The target is a DUF982 domain-containing protein from Hyphomicrobiales.

Target sequence: MRTELDTKQFAEPVLVRLSSGIVSIGSVQEASDLLASVEWPGPRDELHANALETCLKVLDGHRSTGDARARLVDAALAAGIYSDAVR

Starting minibinder sequence: HLSEEEKEEMKEELLEEVKKARERAAEKLIEGAKERPGEISEEEAKRRVKRAEEFYDEVAEFVEEHIDKDPLIIVRIVKLMIRNMDREVKELTQ

Backbone model:
């Protein structure tokens, strides 16, 4: 089990609409798991690839969590699953 | 710093891993349905196999489209995709 002090948390979660309902993605690890999974409903296009790449680089310590969040939001918008209900 | 030959070898090896993962997923989903007759309809089992095969066909296209830009990161991405599908198949068949 990972420690509670995983510093790769997003400042704010990203809400996405999946077939299972609205899901809250609150960390880089959660984002990479979603993007890599069969549950990702959009195309695995350039924006999807950029988001995954950025997540992995954040986990390597080379990019910020803000960068990964922004790239996830870009991919989710392009796939039509981004939800602004968090606000 | 990878030569063009090294990139092509990495691509071929990665596509072979995707092919093996595709075959493994279909085999496990079919086996799982046979082990639990009456719990999963034949039609549902076929849908699960088709979903996994379509996923891996898309992963292979992803490799073809992106591998030349940054082969090392694409290999890591695809191995993560394979790991996640293996986990999904395990959850569906247990």
């Amino acid at each position: 089990m990972r420690t509670e002090l995983d510093t790769k948390q997003f400042a704010e979660p990203v809400l996405v609409r999946l077939s299972s309902g609205i899901v809250s993605i609150g960390s880089v690890q959660e984002a990479s798991d979603l993007l890599a999974s069969v549950e990702w409903p959009g195309p695995r296009d350039e924006l999807h690839a950029n988001a995954l790449e950025t997540c992995l680089k954040v986990l390597d310590g080379h990019r910020s969590t803000g960068d990964a969040r922004a790239r996830l939001v870009d991919a989710a918008l392009a796939a039509g699953i981004y939800s602004d209900a968090v606000r | 710093h990878l030569s063009e030959e090294e990139k092509e070898e990495m691509k071929e090896e990665l596509l072979e891993e995707v092919k093996k993962a595709r075959e493994r997923a279909a085999e496990k989903l079919i086996e799982g349905a046979k082990e639990r007759p009456g719990e999963i309809s034949e039609e549902e089992a076929k849908r699960r196999v088709k979903r996994a095969e379509e996923f891996y066909d898309e992963v292979a296209e992803f490799v073809e489209e992106h591998i030349d830009k940054d082969p090392l990161i694409i290999v890591r991405i695809v191995k993560l995709m394979i790991r996640n599908m293996d986990r999904e198949v395990k959850e569906l068949t247990q």

All structures and binding effects here are computed predictions, not experimental measurements.

## Trial 1: Leu80

The binder's Leu80 rests against the target's Ser32 and Ala36. Is glutamine in its place an upgrade for binding?

Prediction: No, a large downgrade. Glutamine keeps both contacts and hydrogen-bonds to Ser32, while the binder's Asn84 gains a hydrogen bond to the target's Asp33 backbone. These bonds apparently cannot replace leucine's hydrophobic fit.

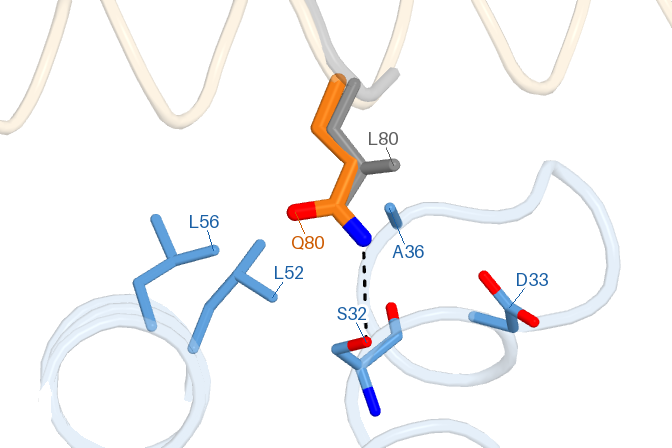
Glutamine (orange) in place of Leu80 (gray), with target residues in blue, including Ser32, Asp33 and Ala36. In every panel, a dashed line is a polar contact in that particular model; the description keeps to bonds found in a majority of the models.

## Trial 2: Leu80

Is valine in place of Leu80 deleterious to binding?

Prediction: Yes, severely. Valine loses the target's Ser32 and only grazes Ala36, and the binder's Glu88 leaves target Val38. Valine is probably too short.

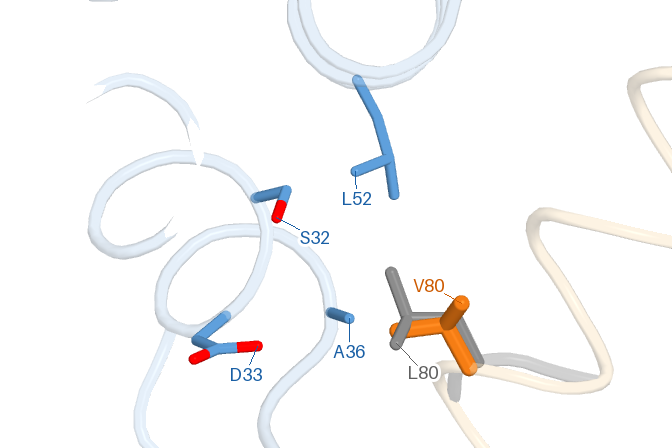
Valine in place of Leu80, near target Ser32 and Ala36.

## Trial 3: Met81

The binder's Met81 lies against the target's Ala36. Leucine in its place: keep or toss?

Prediction: Toss; binding worsens greatly. No reliable bound arrangement emerges, so contacts cannot explain the loss. Methionine's long, flexible shape may matter.

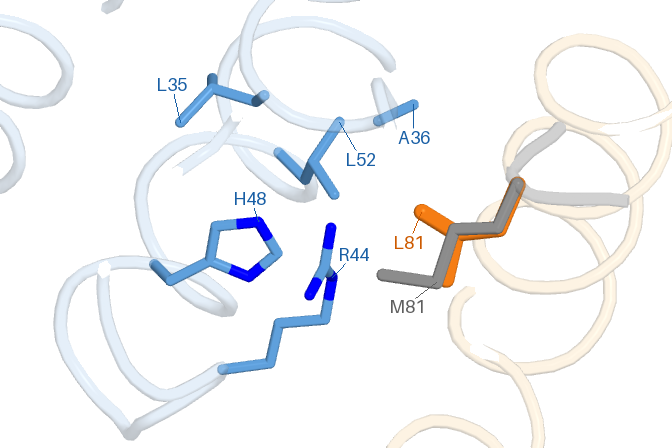
Leucine in place of Met81, near target Ala36, His48 and Leu52.

## Trial 4: Lys69

The binder's Lys69 forms a salt bridge with the target's Glu46. Does glutamate in its place do anything to binding?

Prediction: Yes, it weakens it. Glutamate makes no lasting contact, presumably because an acid cannot pair with another acid.

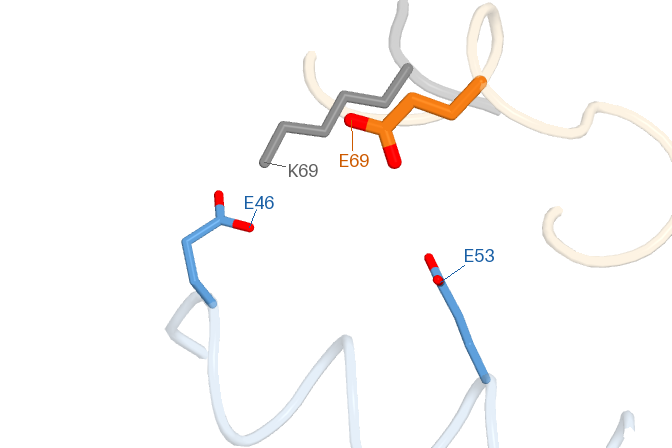
Glutamate in place of Lys69, near target Glu46 and Glu53.

## Trial 5: Arg76

The binder's Arg76 leans on the target's Leu56 and pairs with its Asp60. What is the net effect of isoleucine in its place?

Prediction: A net loss in binding. The salt bridge goes, and isoleucine only brushes Leu56. Arginine likely contributes both reach and charge.

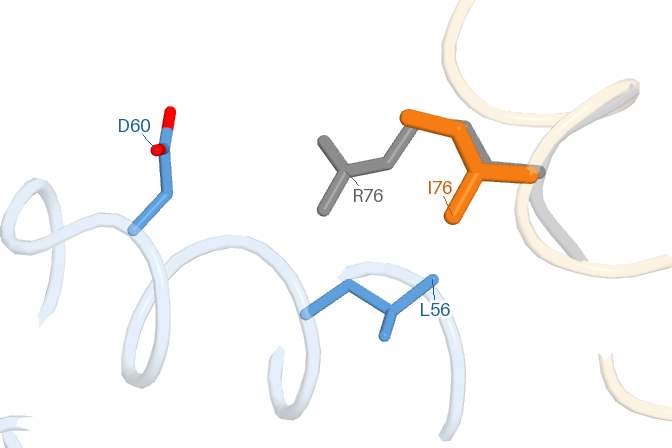
Isoleucine in place of Arg76, near target Leu56 and Asp60.

## Trial 6: Leu80

Is isoleucine in place of Leu80, which meets the target's Ser32 and Ala36, an upgrade over the working design?

Prediction: No, a steep downgrade in binding. Isoleucine holds Ala36 but loses Ser32. It is leucine's size but branches nearer the backbone, so shape seems to count.

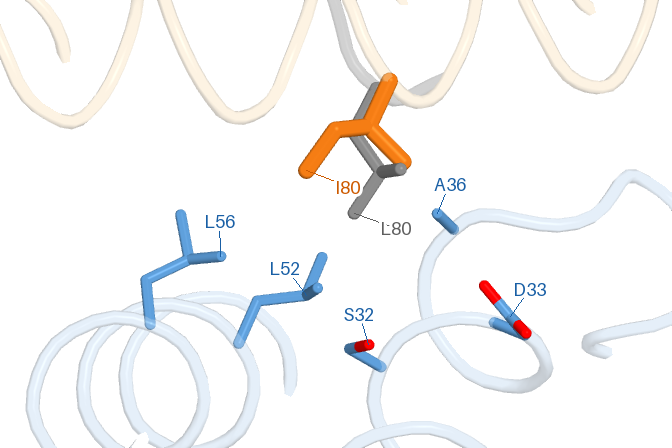
Isoleucine in place of Leu80, near target Ser32 and Ala36.

## Trial 7: Leu80

Is tyrosine in place of that same Leu80 deleterious to binding?

Prediction: Yes, though less so than the earlier replacements. Tyrosine keeps the target's Ser32 and Ala36, reaches Leu52 and Leu56, and hydrogen-bonds to Asp33. Binder Glu88 also moves away from target Glu39. These changes do not explain the loss, though the ring may be an awkward fit.

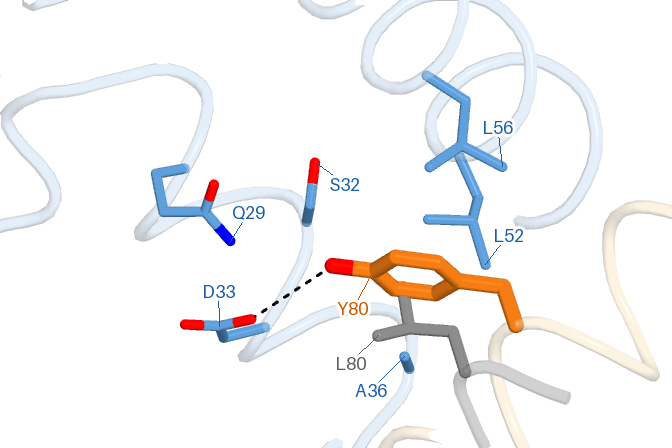
Tyrosine in place of Leu80, near target Ser32, Asp33, Ala36, Leu52 and Leu56.

## Trial 8: Arg51

The binder's Arg51 touches Val38 and forms a salt bridge with Glu39, both in a target loop. Leucine in its place: keep or toss?

Prediction: Toss; binding worsens. Leucine sustains neither contact, probably lacking the length and charge for this loop.

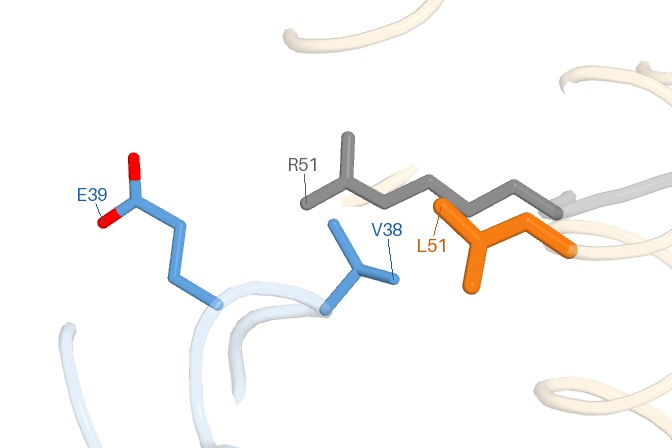
Leucine in place of Arg51, near target Val38 and Glu39.

## Trial 9: Arg51

Does tyrosine in place of Arg51 do anything to binding?

Prediction: Yes, it weakens it. The ring reaches the target's Val38 but cannot form a salt bridge with Glu39. Packing alone appears insufficient here.

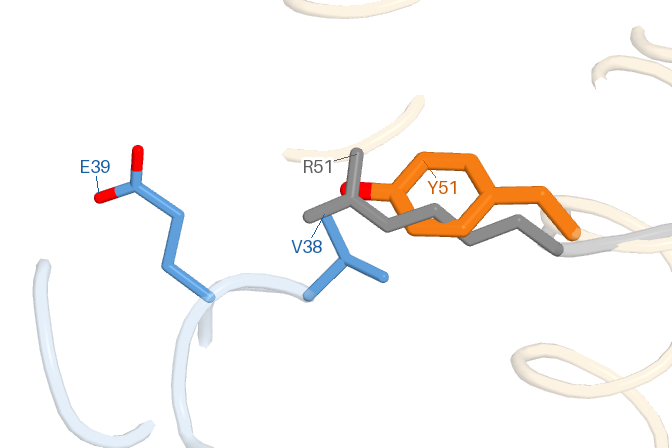
Tyrosine in place of Arg51, near target Val38 and Glu39.

## Trial 10: Phe55

The binder's Phe55 sits against the target's Val38 and Arg44. What is the net effect of glutamine in its place?

Prediction: A large net loss in binding. Glutamine retains only Val38. The binder's Met81 picks up Arg44, but its Arg51 slips off Val38. The broad aromatic ring probably covers this loop as a slim polar chain cannot.

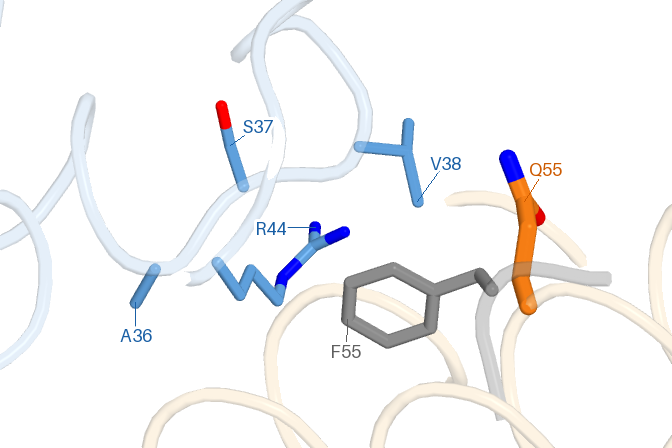
Glutamine in place of Phe55, near target Val38 and Arg44.

## Trial 11: Glu88

The binder's Glu88 touches the target's Val38 and lies near the like-charged Glu39. Is lysine in its place an upgrade for binding?

Prediction: Yes, an upgrade. Lysine gives up Val38 and forms a salt bridge with Glu39. Relief from acid-to-acid repulsion is a likely cause. Lys88 joins the working design.

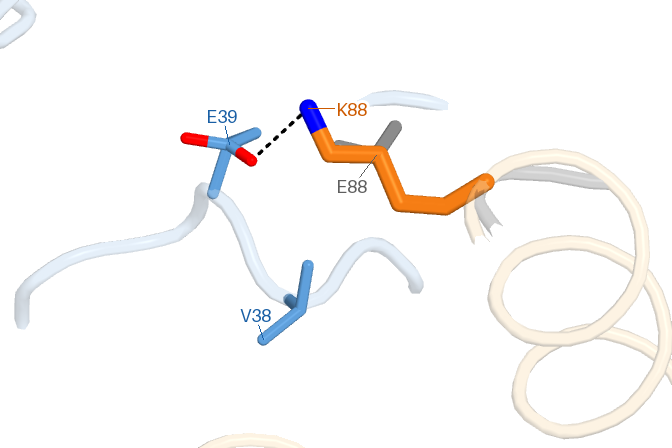
Lysine in place of Glu88, near target Val38 and Glu39.

## Trial 12: Gly38

Gly38, in a binder loop, has no regular contact with the target. Is glutamate in its place deleterious to binding?

Prediction: No, it is about neutral. Glutamate makes no lasting contact either, presumably being too far away. Glycine stays.

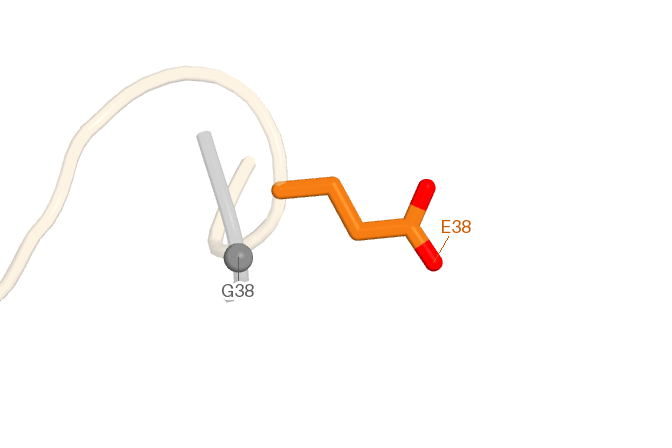
Glutamate in place of the binder's Gly38, with no target residue close enough to draw.

## Trial 13: Lys88

The binder's Lys88 now pairs with the target's Glu39. Histidine in its place: keep or toss?

Prediction: Either; binding is about the same. Histidine trades the salt bridge for contact with target Val38. This suggests that removing the acid matters more than making the bridge. Lysine stays.

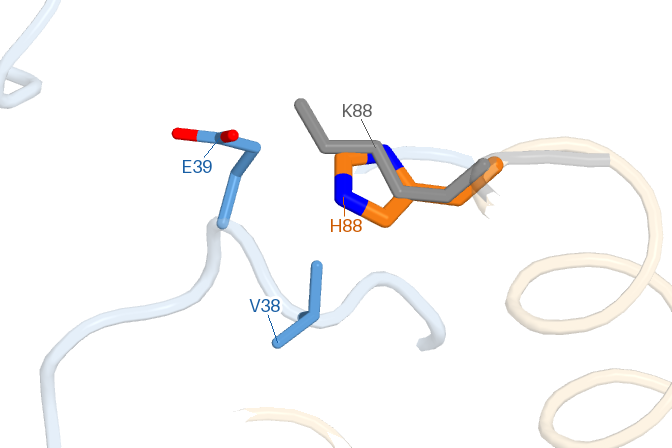
Histidine in place of Lys88, near target Val38 and Glu39.

## Trial 14: Lys88

Does arginine in place of Lys88 do anything to binding?

Prediction: Not really. Arginine preserves the salt bridge with the target's Glu39, so the two bases appear interchangeable. The working design keeps lysine.

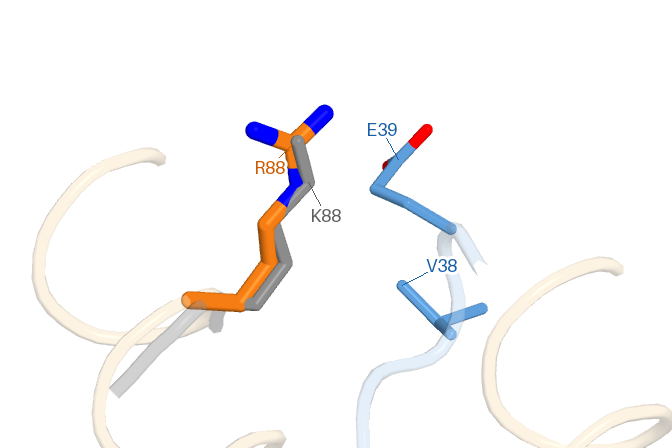
Arginine in place of Lys88, near target Val38 and Glu39.

## Trial 15: Phe55

What is the net effect of glutamate in place of Phe55, whose ring covers the target's Val38 and Arg44?

Prediction: A heavy net loss in binding. Glutamate touches Val38 but forms no salt bridge with Arg44, and the binder's Arg51 loses both Val38 and Glu39. As with glutamine, removing the ring seems to unsettle the neighboring arginine.

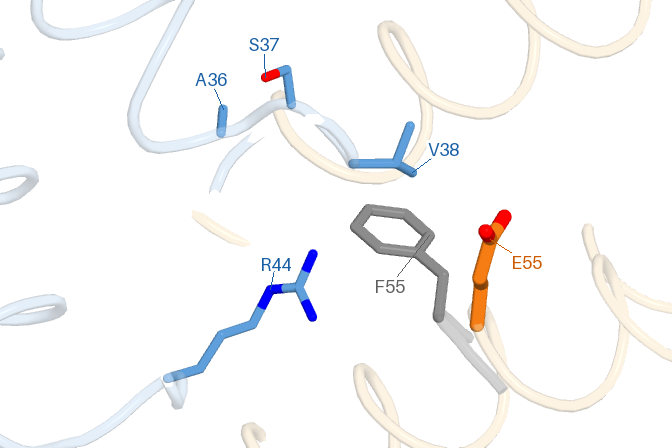
Glutamate in place of Phe55, near target Val38 and Arg44.

## Trial 16: Met81

Is asparagine in place of Met81, which contacts the target's Ala36, an upgrade over the working design?

Prediction: No, a major downgrade in binding. Again the complex cannot be modelled with confidence. Since both hydrophobic leucine and polar asparagine fall short, methionine's reach and flexibility may be what counts.

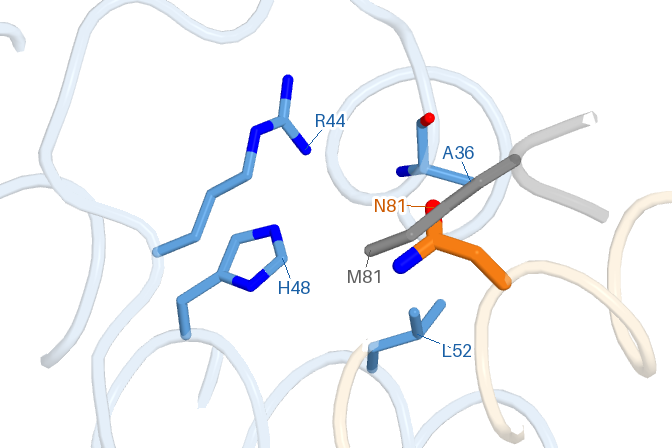
Asparagine in place of Met81, near target Ala36, His48 and Leu52.

## Trial 17: His66

The binder's His66 rests on the target's Glu46. Is phenylalanine in its place deleterious to binding?

Prediction: No; it is advantageous. Phenylalanine keeps Glu46 and also lies against target Asp45 and Ala49. The larger, nonpolar ring probably covers the start of this target helix better. Phe66 joins the working design.

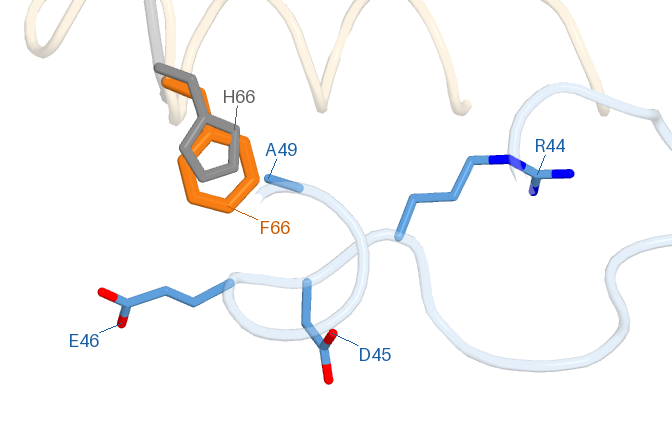
Phenylalanine in place of His66, near target Asp45, Glu46 and Ala49.

## What the target favors

The best design carries two mutations, lysine in place of Glu88 and phenylalanine in place of His66. It is predicted to bind far better than the starting design, with a confidently modelled interface.

Final sequence: HLSEEEKEEMKEELLEEVKKARERAAEKLIEGAKERPGEISEEEAKRRVKRAEEFYDEVAEFVEEFIDKDPLIIVRIVKLMIRNMDRKVKELTQ

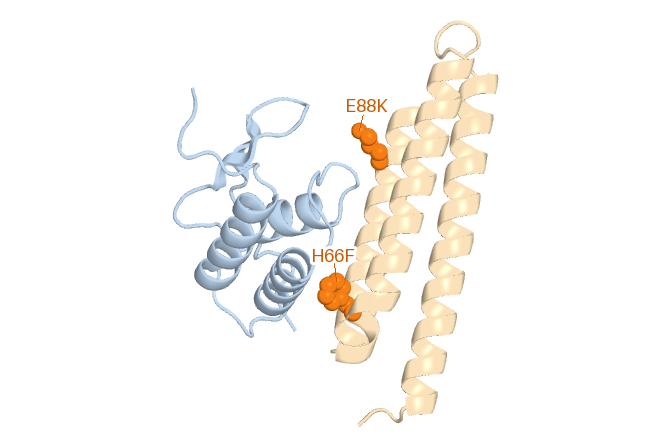
The final complex, with the target pale blue, the binder pale orange and the changed side chains as orange spheres.

The predictions favor a closely fitted hydrophobic center on the binder: Leu80 against the target's Ser32 and Ala36, Met81 against Ala36, and Phe55 across Val38 and Arg44. The largest predicted losses all arise at these positions. At the edge, phenylalanine is preferred to histidine at binder position 66. The binder's Phe62, Ile73, Ile77 and Met85 add nonpolar contacts, and its Glu58 pairs with target Arg44, but these are untested.

Around that center, the predictions favor long, basic side chains, with binder Lys69 facing target Glu46 and Arg76 facing Asp60. Arginine is also preferred at binder position 51, although in the final model it hydrogen-bonds to the target's Val38 backbone instead of pairing with Glu39. Position 88, beside Glu39, accepts lysine, arginine or histidine about equally.

The changes to avoid, on these predictions, are acids facing the target's Glu39 or Glu46, uncharged replacements for the binder's Arg51 or Arg76, polar residues in the center, and even similar-looking hydrophobic substitutes for its Leu80 or Met81.